Interviewer: What is the target?

Designer: FliS, a flagellar secretion chaperone from Thermodesulfobacteriales. The site is a mostly helical surface, with hydrophobic patches bordered by charged residues.

Interviewer: The target sequence is: MALATYKQVETTTFTDKGWILLKLYEGLLESVRMATKAILAGNMAEKGRHLTKAIAIVGELNAALDRNLQEELVANLEGLYLFIQQELTWANLKNEVSHLKNVEKVLNILYEAWKEAVKQERKAEKENE

The starting design, a 63-residue minibinder, is: MTIKEYIKIAKIVAKQIIKIFKLYRKLRKGKHLSEEEIKKLLRKMRILGFFLGDDDDIKKLKV

Folding the sequences together gives this model.
């Protein structure tokens, strides 16, 4: 009874939240790339601004995790986000782009999975409507 | 842990994301999923942050 209504509600929300999550990843990657450019240009004010934004976005992603679920997926995501936070901090302290390259390697893998999944759902929605 | 190990973990997570969306697509197309399969799917969607751990987003939805 309520299951059919619940399925309809959950599928609509899932697509919308997937889009928001994808935009967060895109903003995070952009901030990391801009910080890389700033470090190479010797522009410490721009580096600080972009790394501050990147750290804030990762903080939001990490805060969204429901750690009470005690799932391997949650532990893996938490570990990845903590690693990214550590690398961003090191890049800010040491002005070394190698840390930002490490961040991009991990983020691109996650982003491409999200993009593929969300893109396929957008296409399927048009065909089924 | 090394960067190579983190890349390996990232690939594992990426595969799980894709698998979750495949199940979501089956549900969206009206294919039969058991109540147990639906509960597992909703749990994994919460893990990925889509519901932020409560039902507040459901209350906001136009149903």
């Amino acid at each position: 009874m309520a299951l059919a209504t619940y399925k309809q509600v959950e599928t609509t929300t899932f697509t919308d939240k997937g889009w928001i999550l994808l935009k967060l990843y895109e903003g995070l990657l952009e901030s990391v790339r801009m910080a890389t450019k700033a470090i190479l240009a010797g522009n410490m004010a721009e580096k600080g601004r972009h790394l501050t934004k990147a750290i804030a976005i990762v903080g939001e992603l990490n805060a969204a995790l429901d750690r009470n679920l005690q799932e391997e997926l949650v532990a893996n995501l938490e570990g990845l986000y903590l690693f990214i936070q550590q690398e961003l901090t090191w890049a800010n302290l040491k002005n070394e782009v190698s840390h930002l390259k490490n961040v991009e390697k991990v983020l691109n893998i996650l982003y491409e999975a999200w993009k593929e999944a969300v893109k396929q759902e957008r296409k399927a929605e048009k065909e089924n409507e | 842990m090394t960067i190579k190990e983190y890349i390996k973990i990232a690939k594992i997570v990426a595969k799980q994301i894709i698998k979750i969306f495949k199940l979501y697509r089956k549900l969206r197309k009206g294919k039969h999923l058991s109540e147990e399969e639906i509960k597992k799917l909703l749990r994994k969607m919460r893990i990925l942050g889509f519901f932020l751990g409560d039902d507040d987003d459901i209350k906001k939805l136009k149903v």

How do they meet?

Designer: The binder's first helix runs across target Leu73, Leu80, Ile109 and Trp114, while its second helix and the following loop reach target Leu69, Phe14 and Lys17. Every structure here is computed, and every effect on binding is predicted from those models rather than measured.

Interviewer: What does the binder swap Ile47→Ala do?

Designer: Computed binding goes up sharply. Isoleucine touches target Leu69, Glu71, Leu73 and Val74. Alanine keeps only Leu69 and Glu71, but gains a backbone-to-backbone hydrogen bond with target Asp66. The smaller side chain probably lets the two main chains approach. This design becomes the current lead, which later steps build on until it is bettered.

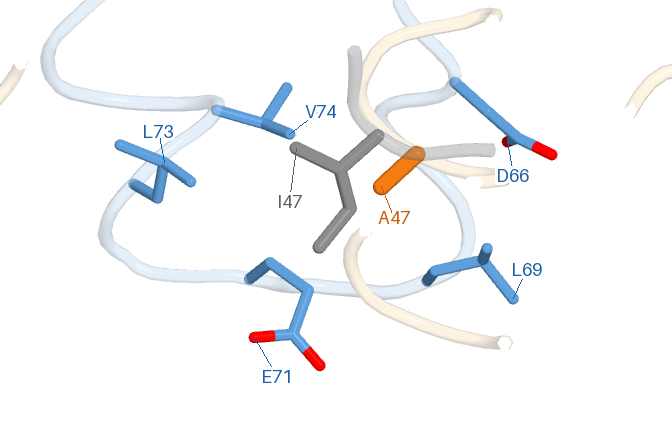
Ile47→Ala near target Asp66, Leu69 and Glu71, with the old side chain gray, the new one orange and target residues blue. Only one of the repeated predictions is pictured each time, with dashes for its possible hydrogen bonds; the text counts only contacts that most of the models share.

Interviewer: What about Ala10→Asp, Lys11→Arg and Arg28→Asn together?

Designer: Predicted affinity is far lower, and no reliable placement emerges. Ala10 normally faces target Leu80 and Ile109, Lys11 touches Ile109, and Arg28 forms a salt bridge with target Glu121. Burying a charge or losing that bridge could each be costly.

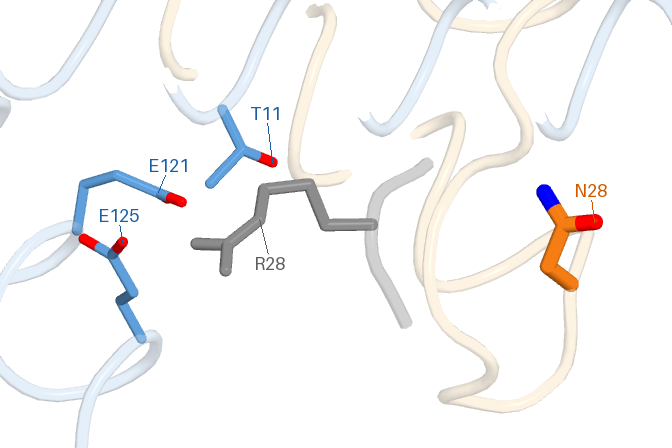
Arg28→Asn laid onto the earlier design's pose, with target Thr11, Glu121 and Glu125.

Interviewer: And Arg43→Ile, Ala47→Pro and Leu61→Gln?

Designer: The modelled interaction gets weaker. Ile43 lacks arginine's hydrogen bond to the target Leu69 backbone, and Gln61 gives up leucine's contact with target Ala2 and Tyr6. Proline keeps the Asp66 bond, though it may strain the second helix. The blame can't be divided.

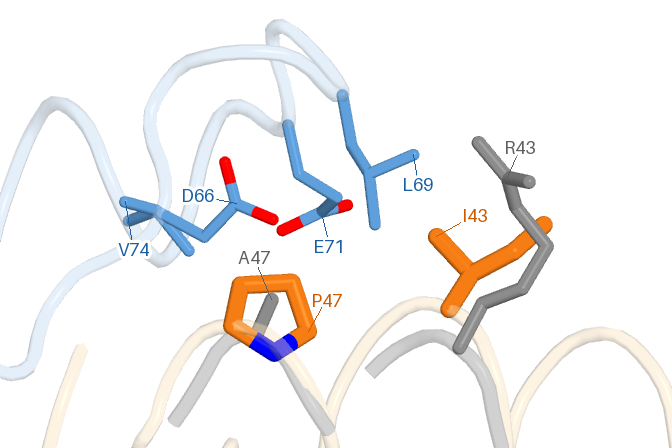
Ala47→Pro and Arg43→Ile with target Asp66, Leu69, Glu71 and Val74.

Interviewer: How does Gly49→Ala fare?

Designer: It is a poorer predicted binder. Either residue only grazes the target, yet the binder shifts, and its Tyr24 loses contact with target Glu10 and Thr11. Perhaps this loop needs a backbone shape that glycine adopts more easily.

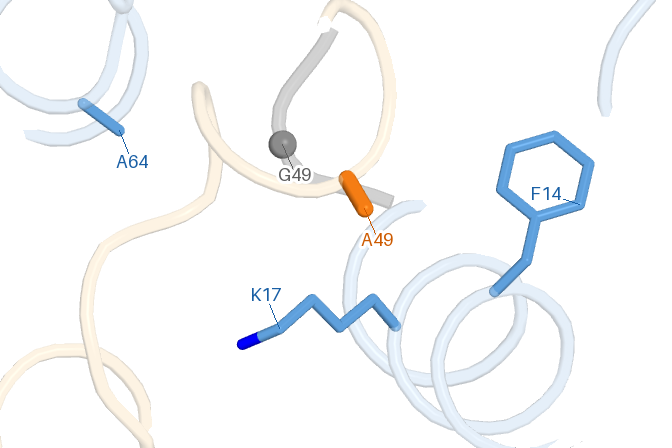
Gly49→Ala with target Phe14, Lys17 and Ala64.

Interviewer: Take Ile3→Asn, Ile9→Leu and Ile17→Ala.

Designer: Computed binding goes down. All keep their target partners: Phe83 and Asn102 for position 3, Asn76 and Leu80 for 9, and Trp114 for 17. Asparagine and alanine offer less hydrophobic surface, which may matter, and binder Ala47 also loses its Asp66 bond.

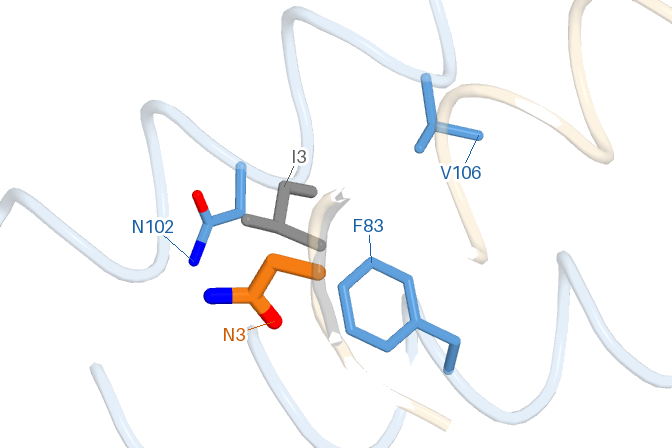
Ile3→Asn with target Phe83, Asn102 and Val106.

Interviewer: What happens with Ala47→Glu?

Designer: Predicted affinity is lower. The backbone bond survives and glutamate reaches target Val74, but its negative charge sits close to target Glu71. Repulsion is a likely cost.

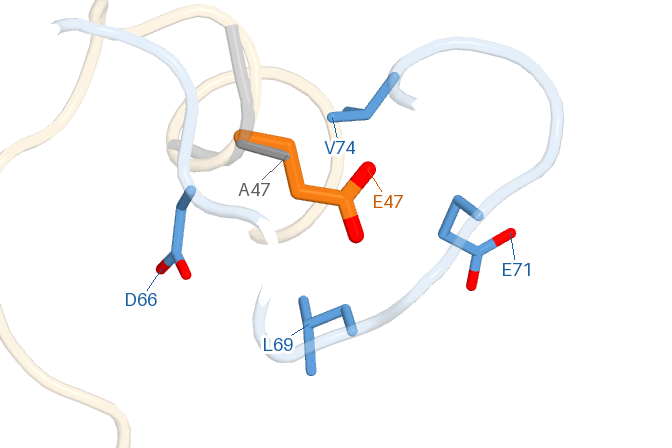
Ala47→Glu with target Asp66, Leu69, Glu71 and Val74.

Interviewer: What of Gln16→Lys, Arg25→Lys and His32→Lys?

Designer: The modelled interaction gets stronger. Position 16 still touches target Leu73, and 32 stays clear of the target. Lys25 trades arginine's hydrogen bond with target Gln120 for one to the Ala117 backbone, and lies against Glu121. Binder Ile18 also gains target Glu116. Added positive charge may suit the site's glutamates, but no swap can be credited alone. All three carry forward as the current lead.

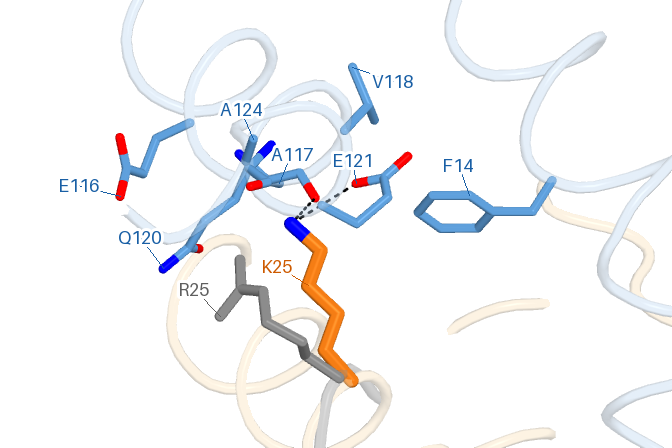
Arg25→Lys with target Glu116, Ala117, Gln120 and Glu121.

Interviewer: Where does Arg46→Leu leave things?

Designer: Computed binding is about the same. Leucine rests on target Leu69, which arginine merely brushes, but binder Arg43 loses Leu69 and Met45 loses target Phe14. These may cancel out, and the swap isn't kept.

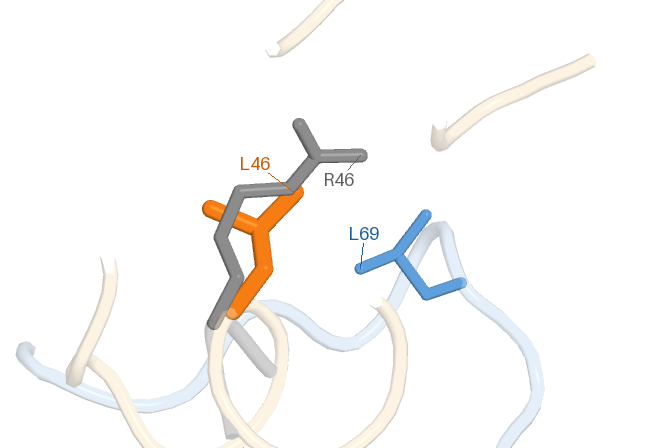
Arg46→Leu beside target Leu69.

Interviewer: And Ala14→Asp, Ala47→Ser and Leu61→Gln?

Designer: That is a much poorer predicted binder. Ser47 keeps alanine's contacts, while Gln61 loses target Thr5. Asp14 presses a charge against target Ala113, where alanine makes only light contact. That nonpolar setting makes it a suspect, though it isn't tested alone.

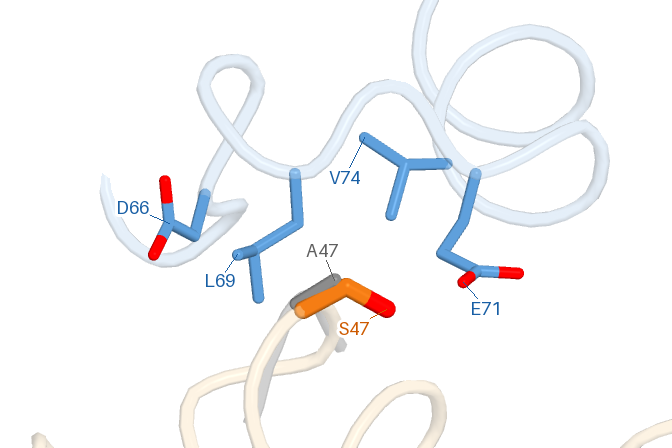
Ala47→Ser with target Asp66, Leu69, Glu71 and Val74.

Interviewer: What does Val13→Trp do?

Designer: Predicted affinity is essentially unchanged. Tryptophan keeps target Leu73, Leu77 and Leu110, adds Trp114 and hydrogen-bonds to the Leu73 backbone, but gives up Asn76 and Leu80. There seems to be room for bulk without a net gain, so valine stays.

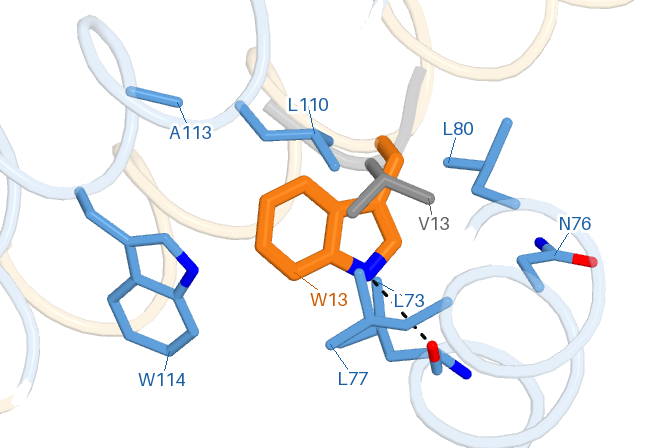
Val13→Trp among target Leu73, Leu77, Leu110 and Trp114.

Interviewer: And Ala10→Trp?

Designer: Computed binding goes down steeply. Beyond alanine's partners, Leu80 and Ile109, the ring reaches target Ile84, Val106 and Leu110. Meanwhile binder Tyr6, Ile9 and Val13 lose contact with target Leu80, Asn76 and Leu110 respectively. The bulk probably props the first helix away from the surface.

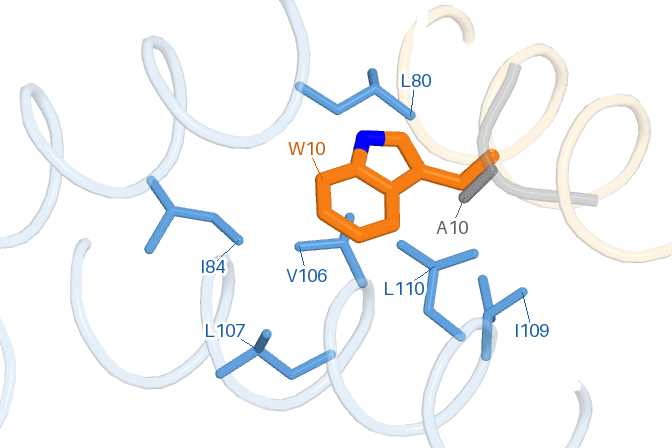
Ala10→Trp among target Leu80, Ile84, Val106, Ile109 and Leu110.

Interviewer: How about Phe21→Val, Lys25→Arg and Val63→Ile?

Designer: The modelled interaction gets weaker. Val21 keeps target Ala117 but loses phenylalanine's aromatic partners, Phe14 and Trp114. Arg25 bonds to target Gln120 instead of the Ala117 backbone, and Ile63 only skims target Tyr6. Either the lost ring or the changed bond could contribute.

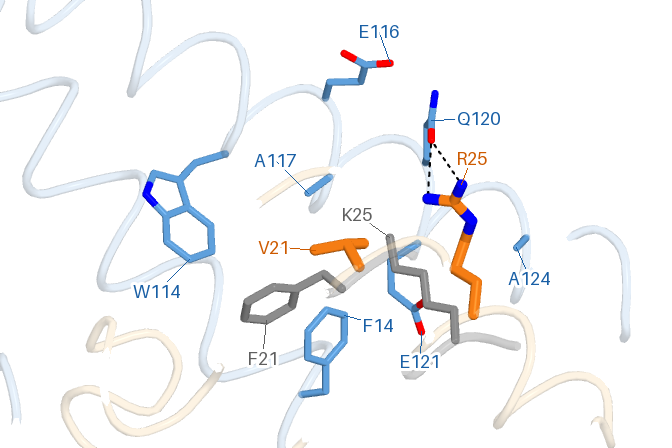
Lys25→Arg and Phe21→Val with target Phe14, Trp114, Ala117 and Gln120.

Interviewer: What comes of Tyr24→Ser?

Designer: Predicted affinity is lower. Tyrosine lies against target Glu10 and Phe14, whereas serine makes a hydrogen bond to target Tyr6. Binder Lys25 also loses its Ala117 bond. A small polar contact apparently can't replace the ring's broad surface.

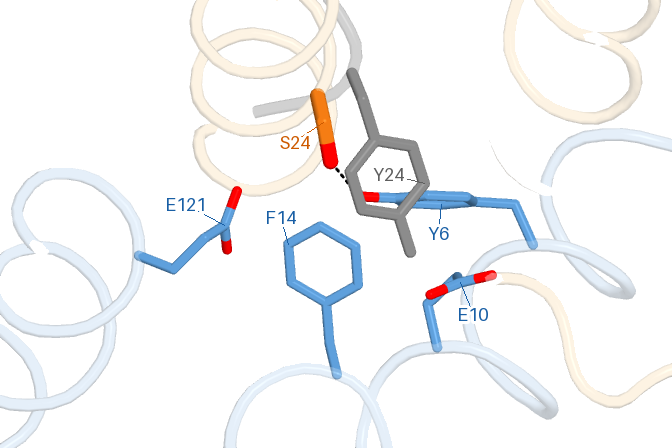
Tyr24→Ser with target Tyr6, Glu10 and Phe14.

Interviewer: Consider Ala10→Tyr.

Designer: It is a far poorer predicted binder. Tyrosine hydrogen-bonds to the target Leu80 backbone and reaches Phe83, Ile84, Val106 and Leu110. Yet binder Tyr6 loses Leu80, and Ile9 and Val13 lose target Asn76. As with tryptophan, one residue seems to gain at its neighbors' expense.

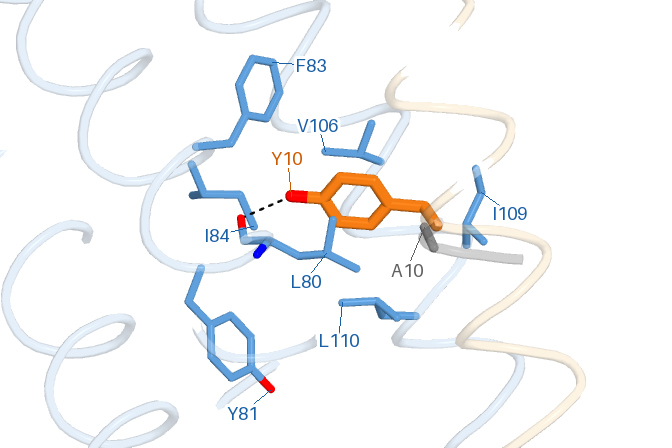
Ala10→Tyr among target Leu80, Phe83, Ile84 and Ile109.

Interviewer: What about Ile38→Ala, Arg43→Lys and Ile58→Leu?

Designer: Computed binding goes down. Lys43 still touches target Leu69, but positions 38 and 58 both let go of target Tyr6, as does binder Leu42. Uncovering that ring plausibly hurts, though the swaps aren't separated.

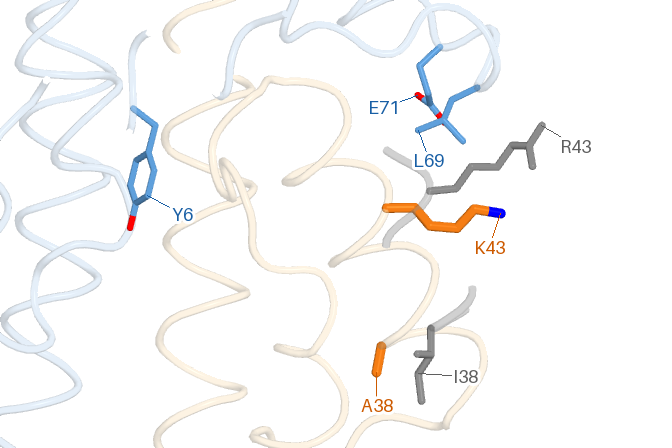
Arg43→Lys and Ile38→Ala with target Tyr6, Leu69 and Glu71.

Interviewer: And Ala10→Arg?

Designer: The modelled interaction gets much weaker. Arginine keeps target Leu80 and Ile109 and adds Val106, but the binder moves, with its Ile3 leaving target Asn102 and its Ile7 leaving target Lys105. A long, charged side chain looks ill-suited to this tight hydrophobic spot.

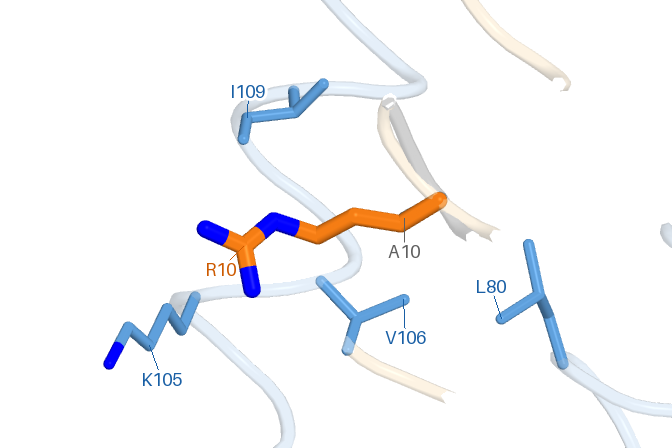
Ala10→Arg with target Leu80, Lys105, Val106 and Ile109.

Interviewer: How do Ile18→Ser, Leu27→Met and Gly30→Tyr fare?

Designer: Predicted affinity is much lower. Serine loses isoleucine's contact with target Ala113 and Glu116, the binder shifts, and its Phe50 leaves target Lys17 and Leu21. Positions 27 and 30 make no lasting target contact before or after, but could alter the binder's own fold.

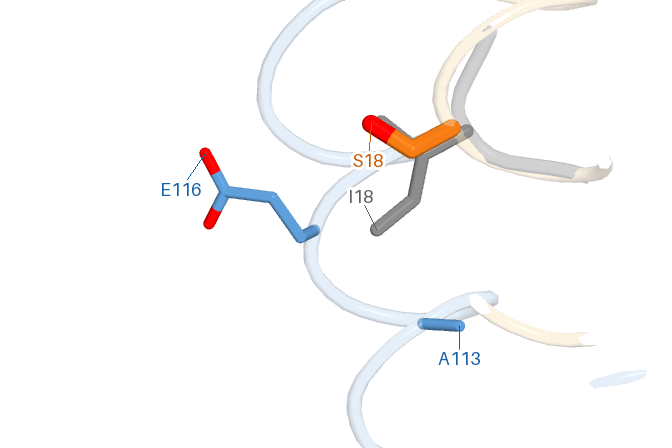
Ile18→Ser with target Ala113 and Glu116.

Interviewer: Take Ile20→His, Leu42→Phe and Phe50→Tyr.

Designer: Computed binding goes down. Position 20 still only grazes target Leu73, and 42 moves from target Tyr6 to Glu10. Tyr50 hydrogen-bonds to the target Phe14 backbone but loses Lys17, Leu21 and Val118 as the binder repositions. Its hydroxyl may not suit that pocket, though the other swaps could contribute.

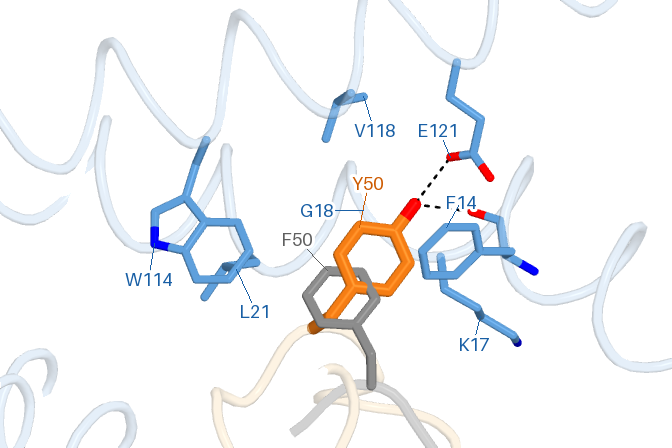
Phe50→Tyr with target Phe14, Lys17, Leu21, Trp114 and Val118.

Interviewer: And Ala10→Leu, Val13→Ile and Leu27→Gln?

Designer: That is a much poorer predicted binder. Leu10 adds target Val106 and Leu110, Ile13 loses Leu110, and position 27 remains out of contact. Binder Ile9 and Lys11 lose target Leu80 and Ile109 respectively. Crowding at position 10 would fit the earlier steps, although leucine isn't tested alone.

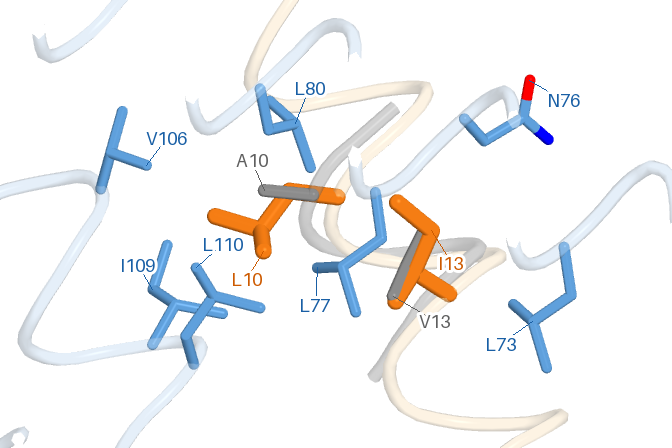
Val13→Ile and Ala10→Leu among target Leu73, Leu80, Val106, Ile109 and Leu110.

Interviewer: Which design comes out best overall?

Designer: The one carrying Ile47→Ala, Gln16→Lys, Arg25→Lys and His32→Lys. Its predicted affinity is far higher than the starting design's, and its interface is modelled with confidence.

Its sequence is: MTIKEYIKIAKIVAKKIIKIFKLYKKLRKGKKLSEEEIKKLLRKMRALGFFLGDDDDIKKLKV

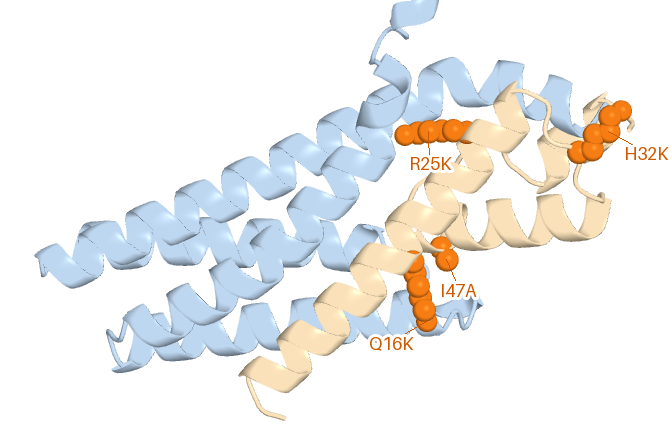
The final complex, with the target pale blue, the binder pale orange and side chains that differ from the start as orange spheres.

Interviewer: So what does this target want from a binder?

Designer: The predictions favor small residues where the chains come close: alanine at binder position 10, against target Leu80 and Ile109, alanine at 47, whose backbone meets target Asp66, and glycine at 49. They favor a hydrophobic first helix, with valine or tryptophan at 13, and Tyr24 over target Phe14. Steps with several swaps suggest, less firmly, keeping Phe21 and Phe50 against target Phe14 and Trp114, isoleucines at 3, 17 and 18, hydrophobic cover for target Tyr6 from 38, 42 and 58, and lysines at 16, 25 and 32.

They disfavor bulk or charge at binder position 10, negative charge beside target Glu71 and probably Ala113, and any new contact that pulls neighboring residues off the target.